Q: The target is a YwbE family protein: MSLSRDGTRREDIQPGAHVLIVLKKDQRTGKTTEGFVKDILTRSPRHSRGIKVRLTTMAVGRVQKILPSHPGGSPKAPQPDRGQDST
The starting antibody Fv, with each chain numbered sequentially, is: VH: QVQLVQSGAEVKKPGASVKVSCKGSGYTFTDYFMHWVRQAPGQRLEWIGEIDAELDFIKYNQKFKGRVTLTVDISASTAYMELSSLRSEDTAVYYCARNDSLPDGIVLLIWGQGTLVTVSS VL: DVVMTQSPLSLPVTPGEPASISCRSSQSLLYSNGNNSLNWYLQKPGQSPQLLIYGASTRESGVPDRFSGSGSGTDFTLKISRVEAEDVGVYYCMQSSQLPFTFGQGTKVEIK

Co-folded model of the target and the binder:
């Protein structure tokens, strides 16, 4: 088992997970949208562009990063979206 | 240009089935959910269900579960809605609509032209 | 299911005058990020619905600025600052916070 934070493995994502996704309309820019997973839509164990999810806002996109969860299970206030850039 | 084109009007008898098609063009068909919505004469719009063409992920309005089947033909960029055991109250215009995701949620932005299904004895 | 209730159901207006349509949901549509999953559609006679407002208050591209949306939680309003003849049709609110998506009854706007 490996903890992958890049969202390409289905087993690393559970409902309630705090994630950054890329929406279809944002694929060119790479802009991410922050939210909490409601449904995991990709059924295969892996997807190279990220596992497709639906957020609690109903927005749909592919996970780019899995964010750390908070101790005690209480969600924090949303933070500004920050794009992921790997150099 | 993004477009959804539906099959033509249908007249059916009670107890029959109808299958409405919705062909998408101008976009990558597998990137978006397709939703189905109907409107009986003089009534509000009513959501039937959704399908993600890429993943064969389907949700139905419980009101229609057991009578409605959503499918896609990816090679033809076409979604289908089949409604069985038709009743007179199923007379309606049936729409397909593409789901567009936004940071704030989703919208049904692109709609087909509608398909009138008339159920009469 | 989330019940959406519109008022009025019929709204005759004189061209150039304002119009206001109320939409109430049986459950809050407000997310923790401050956004509301409430959309407004216009269905002109003989046409498919067209999106006007999403997120309660954001105009879709190409929608004139005489249309504005407001509200949060369970109470929402669509306003038309000056009704034009092309604005006639039936206006629907729709919640997209949970499945099944549900619509209001519609408000028929017509010229008197």
């Amino acid at each position: 088992m490996s903890l992958s934070r890049d969202g390409t493995r289905r087993e690393d994502i559970q409902p309630g997970a705090h994630v950054l996704i890329v929406l279809k309309k944002d694929q060119r820019t790479g802009k991410t949208t922050e939210g909490f997973v409601k449904d995991i839509l990709t059924r295969s164990p892996r997807h190279s562009r990220g596992i497709k999810v639906r957020l609690t806002t109903m927005a749909v996109g592919r996970v780019q990063k899995i964010l750390p969860s908070h101790p005690g299970g209480s969600p924090k206030a949303p933070q500004p979206d920050r794009g992921q850039d790997s150099t | 240009q993004v477009q959804l084109v539906q099959s033509g009007a249908e007249v059916k008898k009670p107890g029959a089935s109808v299958k409405v098609s919705c062909k998408g063009s101008g976009y990558t068909f597998t990137d978006y959910f397709m939703h189905w919505v109907r409107q009986a004469p003089g009534q509000r719009l009513e959501w039937i269900g959704e399908i993600d063409a890429e993943l064969d992920f389907i949700k139905y309005n419980q009101k229609f579960k057991g009578r409605v089947t959503l499918t896609v033909d990816i090679s033809a960029s076409t979604a289908y809605m089949e409604l069985s055991s038709l009743r007179s109250e199923d007379t309606a215009v049936y729409y397909c609509a593409r789901n567009d995701s936004l940071p704030d949620g989703i919208v049904l932005l692109i709609w087909g032209q509608g398909t009138l299904v008339t159920v009469s004895s | 299911d989330v019940v959406m209730t519109q008022s009025p159901l019929s709204l005759p207006v004189t061209p150039g005058e304002p119009a206001s349509i109320s939409c109430r949901s049986s459950q809050s549509l407000l997310y923790s990020n401050g956004n509301n999953s409430l959309n407004w559609y216009l269905q002109k006679p003989g046409q498919s619905p067209q999106l006007l407002i999403y997120g309660a208050s954001t105009r879709e591209s190409g929608v004139p600025d005489r249309f504005s949306g407001s509200g949060s939680g369970t109470d929402f309003t669509l306003k038309i600052s000056r009704v034009e003849a092309e604005d006639v049709g039936v206006y629907y609110c729709m919640q997209s916070s949970q499945l099944p998506f549900t619509f209001g009854q519609g408000t028929k706007v017509e010229i008197k």

A: All the structures and effects here come from comparing computer-predicted interfaces, not from measurements.

Q: What happens with light Tyr31 to Ile together with light Gln98 to Tyr?

A: Predicted affinity falls. Light Tyr31 in CDR-L1 rests against target Thr57, while light Gln98 in CDR-L3 has no lasting contact. The variant cannot be placed reliably on the target, and neither mutation can be singled out.

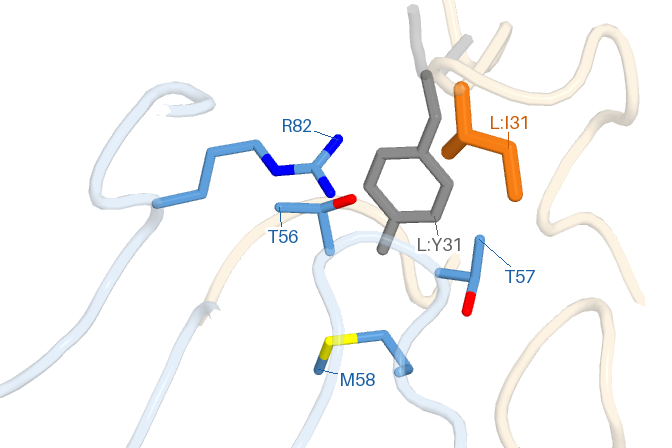
Light Tyr31 to Ile, with the old side chain gray, the new one orange, and target Thr56, Thr57, Met58 and Arg82 blue. Each close-up shows one of several predicted models, with close polar atoms joined by dashes; only those that persist from model to model count as bonds in the text.

Q: And light Glu60 to Phe?

A: Predicted affinity falls sharply. This CDR-L2 glutamate has no stable partner on the target, and the variant's binding position is uncertain, so contacts do not explain the loss.

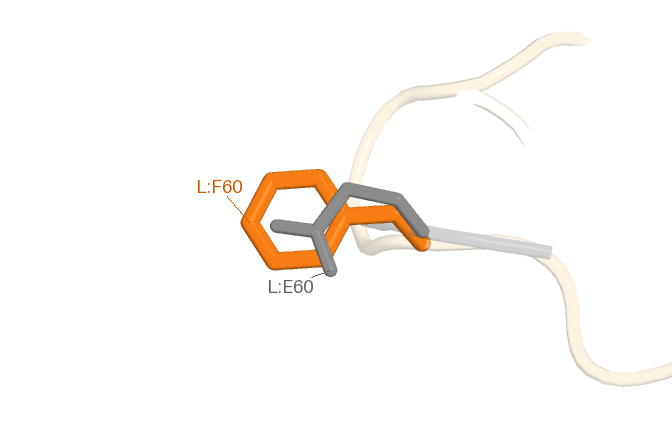
Light Glu60 to Phe, with no target residue close enough to show.

Q: What about heavy Gly105 to Met?

A: There is a large fall in predicted affinity. The CDR-H3 glycine just grazes target Thr57 and Ala59, and with methionine no dependable complex emerges. The loop may need glycine's small size or backbone freedom.

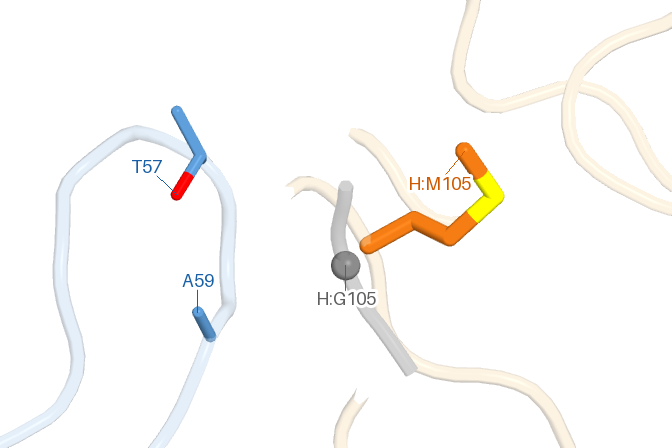
Heavy Gly105 to Met, beside target Thr57 and Ala59.

Q: How does light Ser97 to Leu fare?

A: Predicted affinity rises, making this the best design so far. In CDR-L3, serine brushes target Thr56 and Met58, and leucine brushes only Met58. Light Tyr31 gains a hydrogen bond to target Thr56, so the benefit may be indirect.

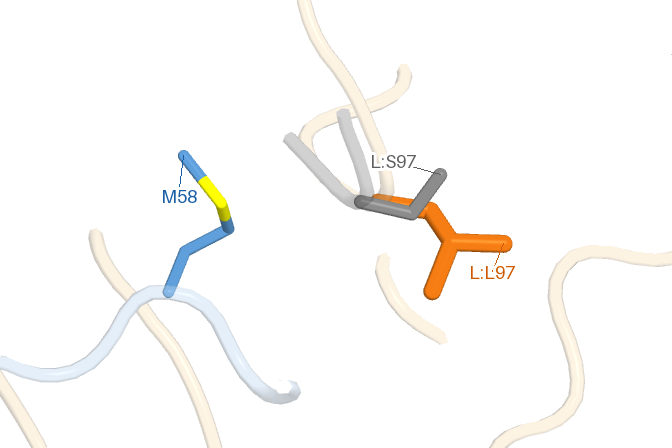
Light Ser97 to Leu, beside target Met58.

Q: What about heavy Ser101 to Gln, with light Leu97 back to Ser?

A: Predicted affinity rises again, and both mutations carry forward. In CDR-H3, glutamine keeps serine's hydrogen bond to the target Val60 backbone and its contact with Ala59, and also packs against Val60. The binder shifts, giving up contacts from heavy Tyr32, Asp56 and Leu102 to target Lys24, Arg43 and Lys25, respectively. Heavy Gln101 is now the only difference from the start, so it accounts for the gain over that design, perhaps by combining reach with hydrogen bonding.

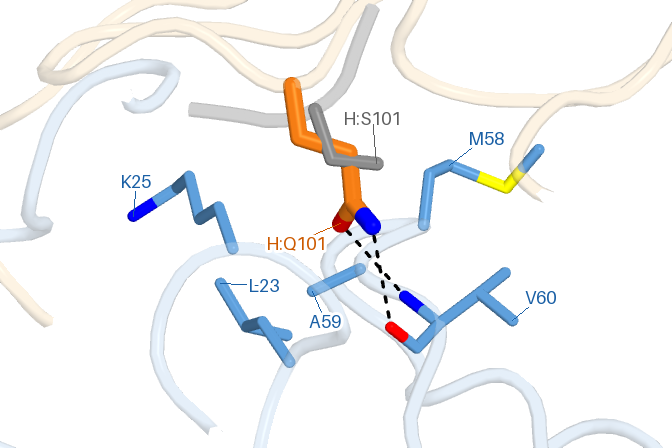
Heavy Ser101 to Gln near target Leu23, Lys25, Met58, Ala59 and Val60, with the old binder laid onto the new pose.

Q: And heavy Leu109 to Asn?

A: Predicted affinity falls. Neither side chain holds a target contact at this CDR-H3 position, but the binder moves. Heavy Phe33 leaves target Arg54, and heavy Gln101 loses its hydrogen bond to target Val60. The leucine may support the loop's shape.

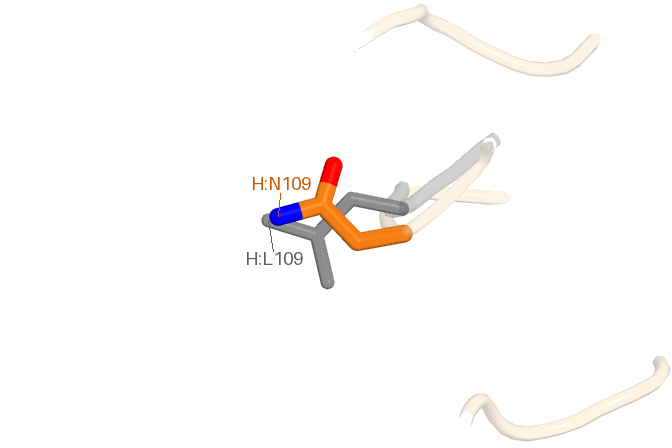
Heavy Leu109 to Asn, with the old binder laid onto the new pose and no target residue nearby.

Q: What do heavy Phe33 to Tyr and light Ser97 to Arg do together?

A: They bring a steep fall in predicted affinity. Heavy Phe33 in CDR-H1 lies against target Leu41, Arg54 and Val60, while light Ser97 skims Thr56 and Met58. The variant has no trustworthy placement. A hydroxyl in a largely nonpolar patch or a bulky new charge could each be responsible.

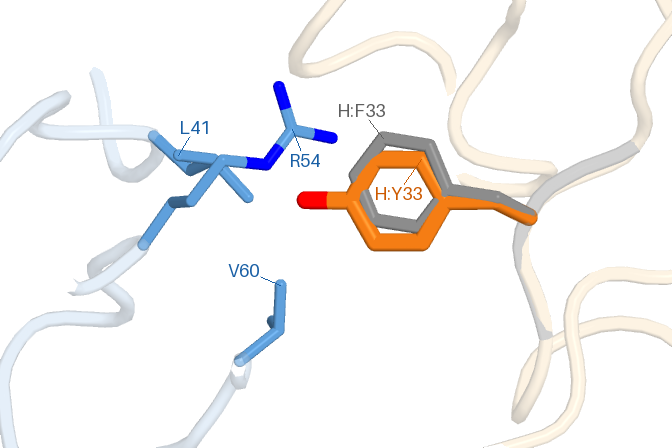
Heavy Phe33 to Tyr near target Leu41, Arg54 and Val60, with the variant laid onto the earlier pose.

Q: How about heavy Asp31 to Gln?

A: Predicted affinity falls a long way. The CDR-H1 aspartate sits against target Lys24 and forms a salt bridge with it. Neutral glutamine cannot make that bridge, and the modelled complex becomes uncertain, suggesting that the charge pair matters.

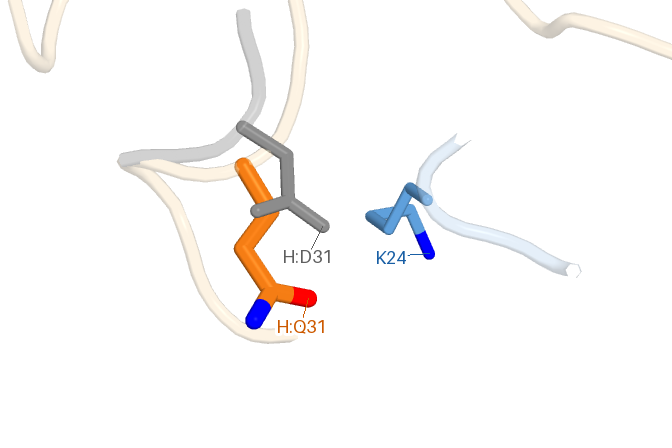
Heavy Asp31 to Gln, beside target Lys24.

Q: And light Tyr31 to Gln?

A: Predicted affinity rises, and this variant becomes the best design so far. Glutamine leans on target Thr57 as tyrosine does, while the binder shifts. An aromatic ring seems unnecessary beside this small polar residue, though the contacts do not explain the gain.

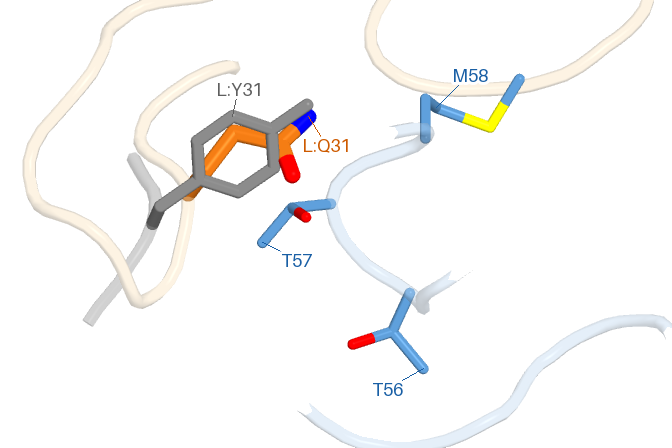
Light Tyr31 to Gln, near target Thr56, Thr57 and Met58.

Q: What about light Leu99 to Asp plus light Phe101 to Arg?

A: The fall in predicted affinity is large. Both original CDR-L3 residues press against target Met58, and the variant finds no convincing position. Two charges probably suit that nonpolar side chain poorly, but their effects cannot be separated.

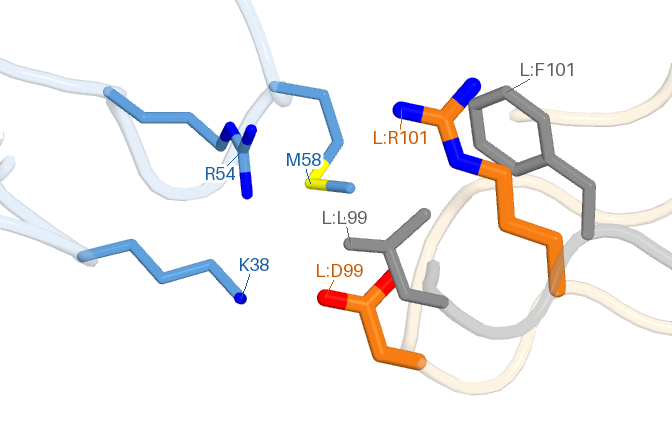
Light Leu99 to Asp and light Phe101 to Arg, near target Lys38, Arg54 and Met58.

Q: How does heavy Gln101 to Asn compare?

A: Predicted affinity falls. The shorter amide keeps both the packing and the backbone hydrogen bond at target Val60, and both it and heavy Pro103 gain contact with target Leu23. Those contacts do not account for the drop, though glutamine's length may allow better geometry.

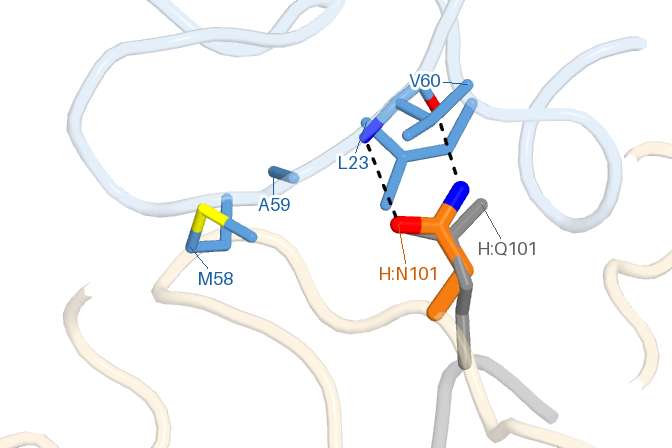
Heavy Gln101 to Asn, near target Leu23, Met58, Ala59 and Val60.

Q: And heavy Leu55 to Tyr?

A: Here too, predicted affinity falls. The CDR-H2 leucine nestles against target Leu41 and Lys52. Tyrosine keeps both contacts and adds packing on target Thr42, a backbone hydrogen bond to Arg43 and a hydrogen bond to Arg62. The loss is unexplained, and it shows that extra contacts need not improve a design.

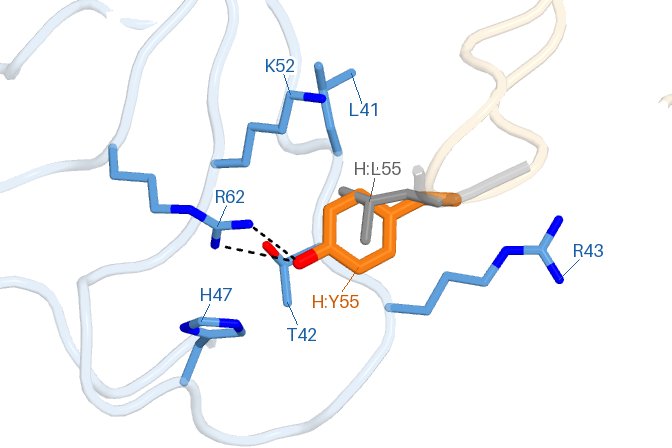
Heavy Leu55 to Tyr, among target Leu41, Thr42, Arg43, His47, Lys52 and Arg62.

Q: What does light Phe101 to Asn do?

A: Predicted affinity falls steeply. The ring's contact with target Met58 disappears, and asparagine finds no regular partner. As the binder shifts, heavy Leu102 and Pro103 reach target Lys25 and Leu23, but heavy Gln101 loses its hydrogen bond to Val60. Nonpolar packing on Met58 appears to help hold the interface in place.

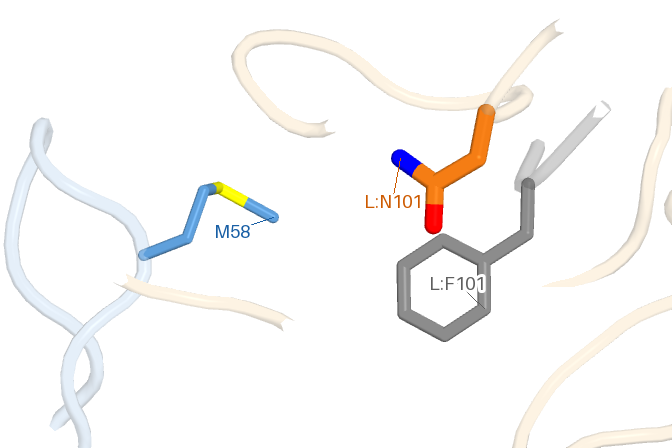
Light Phe101 to Asn, beside target Met58.

Q: What about heavy Gln101 to Thr with light Ser97 to Leu?

A: Predicted affinity falls far below that of the best design so far. Threonine touches target Ala59 and Val60 without the backbone hydrogen bond, and leucine only grazes target Lys38 and Met58. The binder moves, with heavy Pro103 meeting target Leu23 and heavy Phe57 leaving target Asp39. The missing bond is a plausible cause, but neither mutation is isolated here.

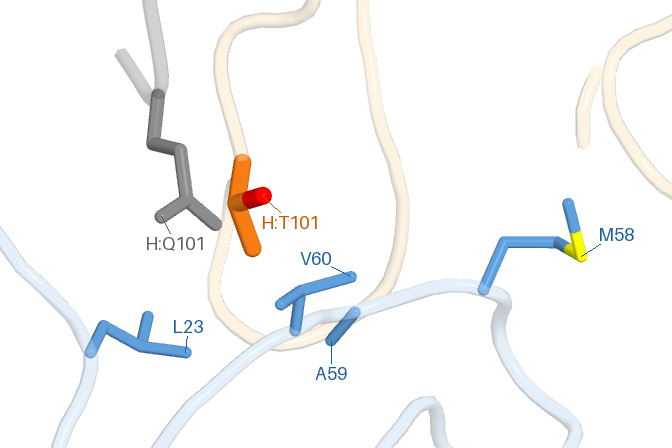
Heavy Gln101 to Thr, near target Leu23, Met58, Ala59 and Val60.

Q: And heavy Asp31 to Asn with heavy Glu50 to Lys?

A: Predicted affinity falls sharply. Salt bridges are lost from heavy Asp31 to target Lys24 and from heavy Glu50, in CDR-H2, to target Arg54. The binder docks differently, with the asparagine on target Pro68 and the lysine paired with target Glu34. Together, the mutations probably spoil the charge match with the original site.

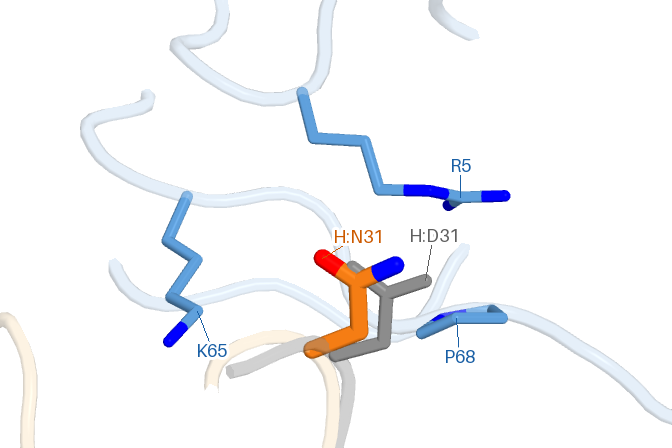
Heavy Asp31 to Asn near target Arg5, Lys65 and Pro68, with the old binder laid onto the new pose.

Q: Which design is best overall?

A: The one carrying heavy Ser101 to Gln and light Tyr31 to Gln. Its predicted affinity is far above the start's, and its interface is modelled with confidence: VH: QVQLVQSGAEVKKPGASVKVSCKGSGYTFTDYFMHWVRQAPGQRLEWIGEIDAELDFIKYNQKFKGRVTLTVDISASTAYMELSSLRSEDTAVYYCARNDQLPDGIVLLIWGQGTLVTVSS VL: DVVMTQSPLSLPVTPGEPASISCRSSQSLLQSNGNNSLNWYLQKPGQSPQLLIYGASTRESGVPDRFSGSGSGTDFTLKISRVEAEDVGVYYCMQSSQLPFTFGQGTKVEIK

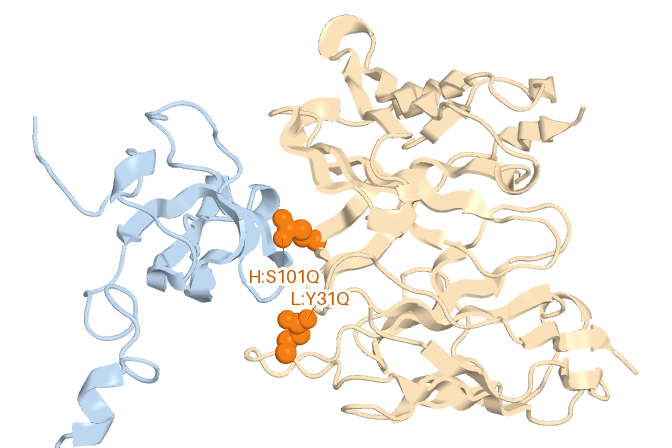
The final complex, with the target pale blue, the binder pale orange and side chains that differ from the start as orange spheres.

Q: So what does this target want from a binder?

A: The predictions favor acidic side chains facing its basic ones: heavy Asp31 with target Lys24, heavy Glu50 with Arg54, heavy Asp52 with Lys52, and heavy Glu54 with Lys52 and Arg62. Heavy Lys59 adds the reverse pairing with target Asp39.

They also favor nonpolar cover for target Met58, from light Phe101, light Leu99 and heavy Ile106, and for target Leu41, from heavy Phe33, Leu55 and Phe57. Glutamine is the preferred residue among those tried at heavy 101, where it bonds to the target Val60 backbone, and at light 31, beside target Thr57.

They disfavor neutralizing heavy Asp31, putting polar residues against target Met58, and enlarging heavy Gly105 or Leu55. Even light Glu60 and heavy Leu109, which hold no target contact, appear best kept.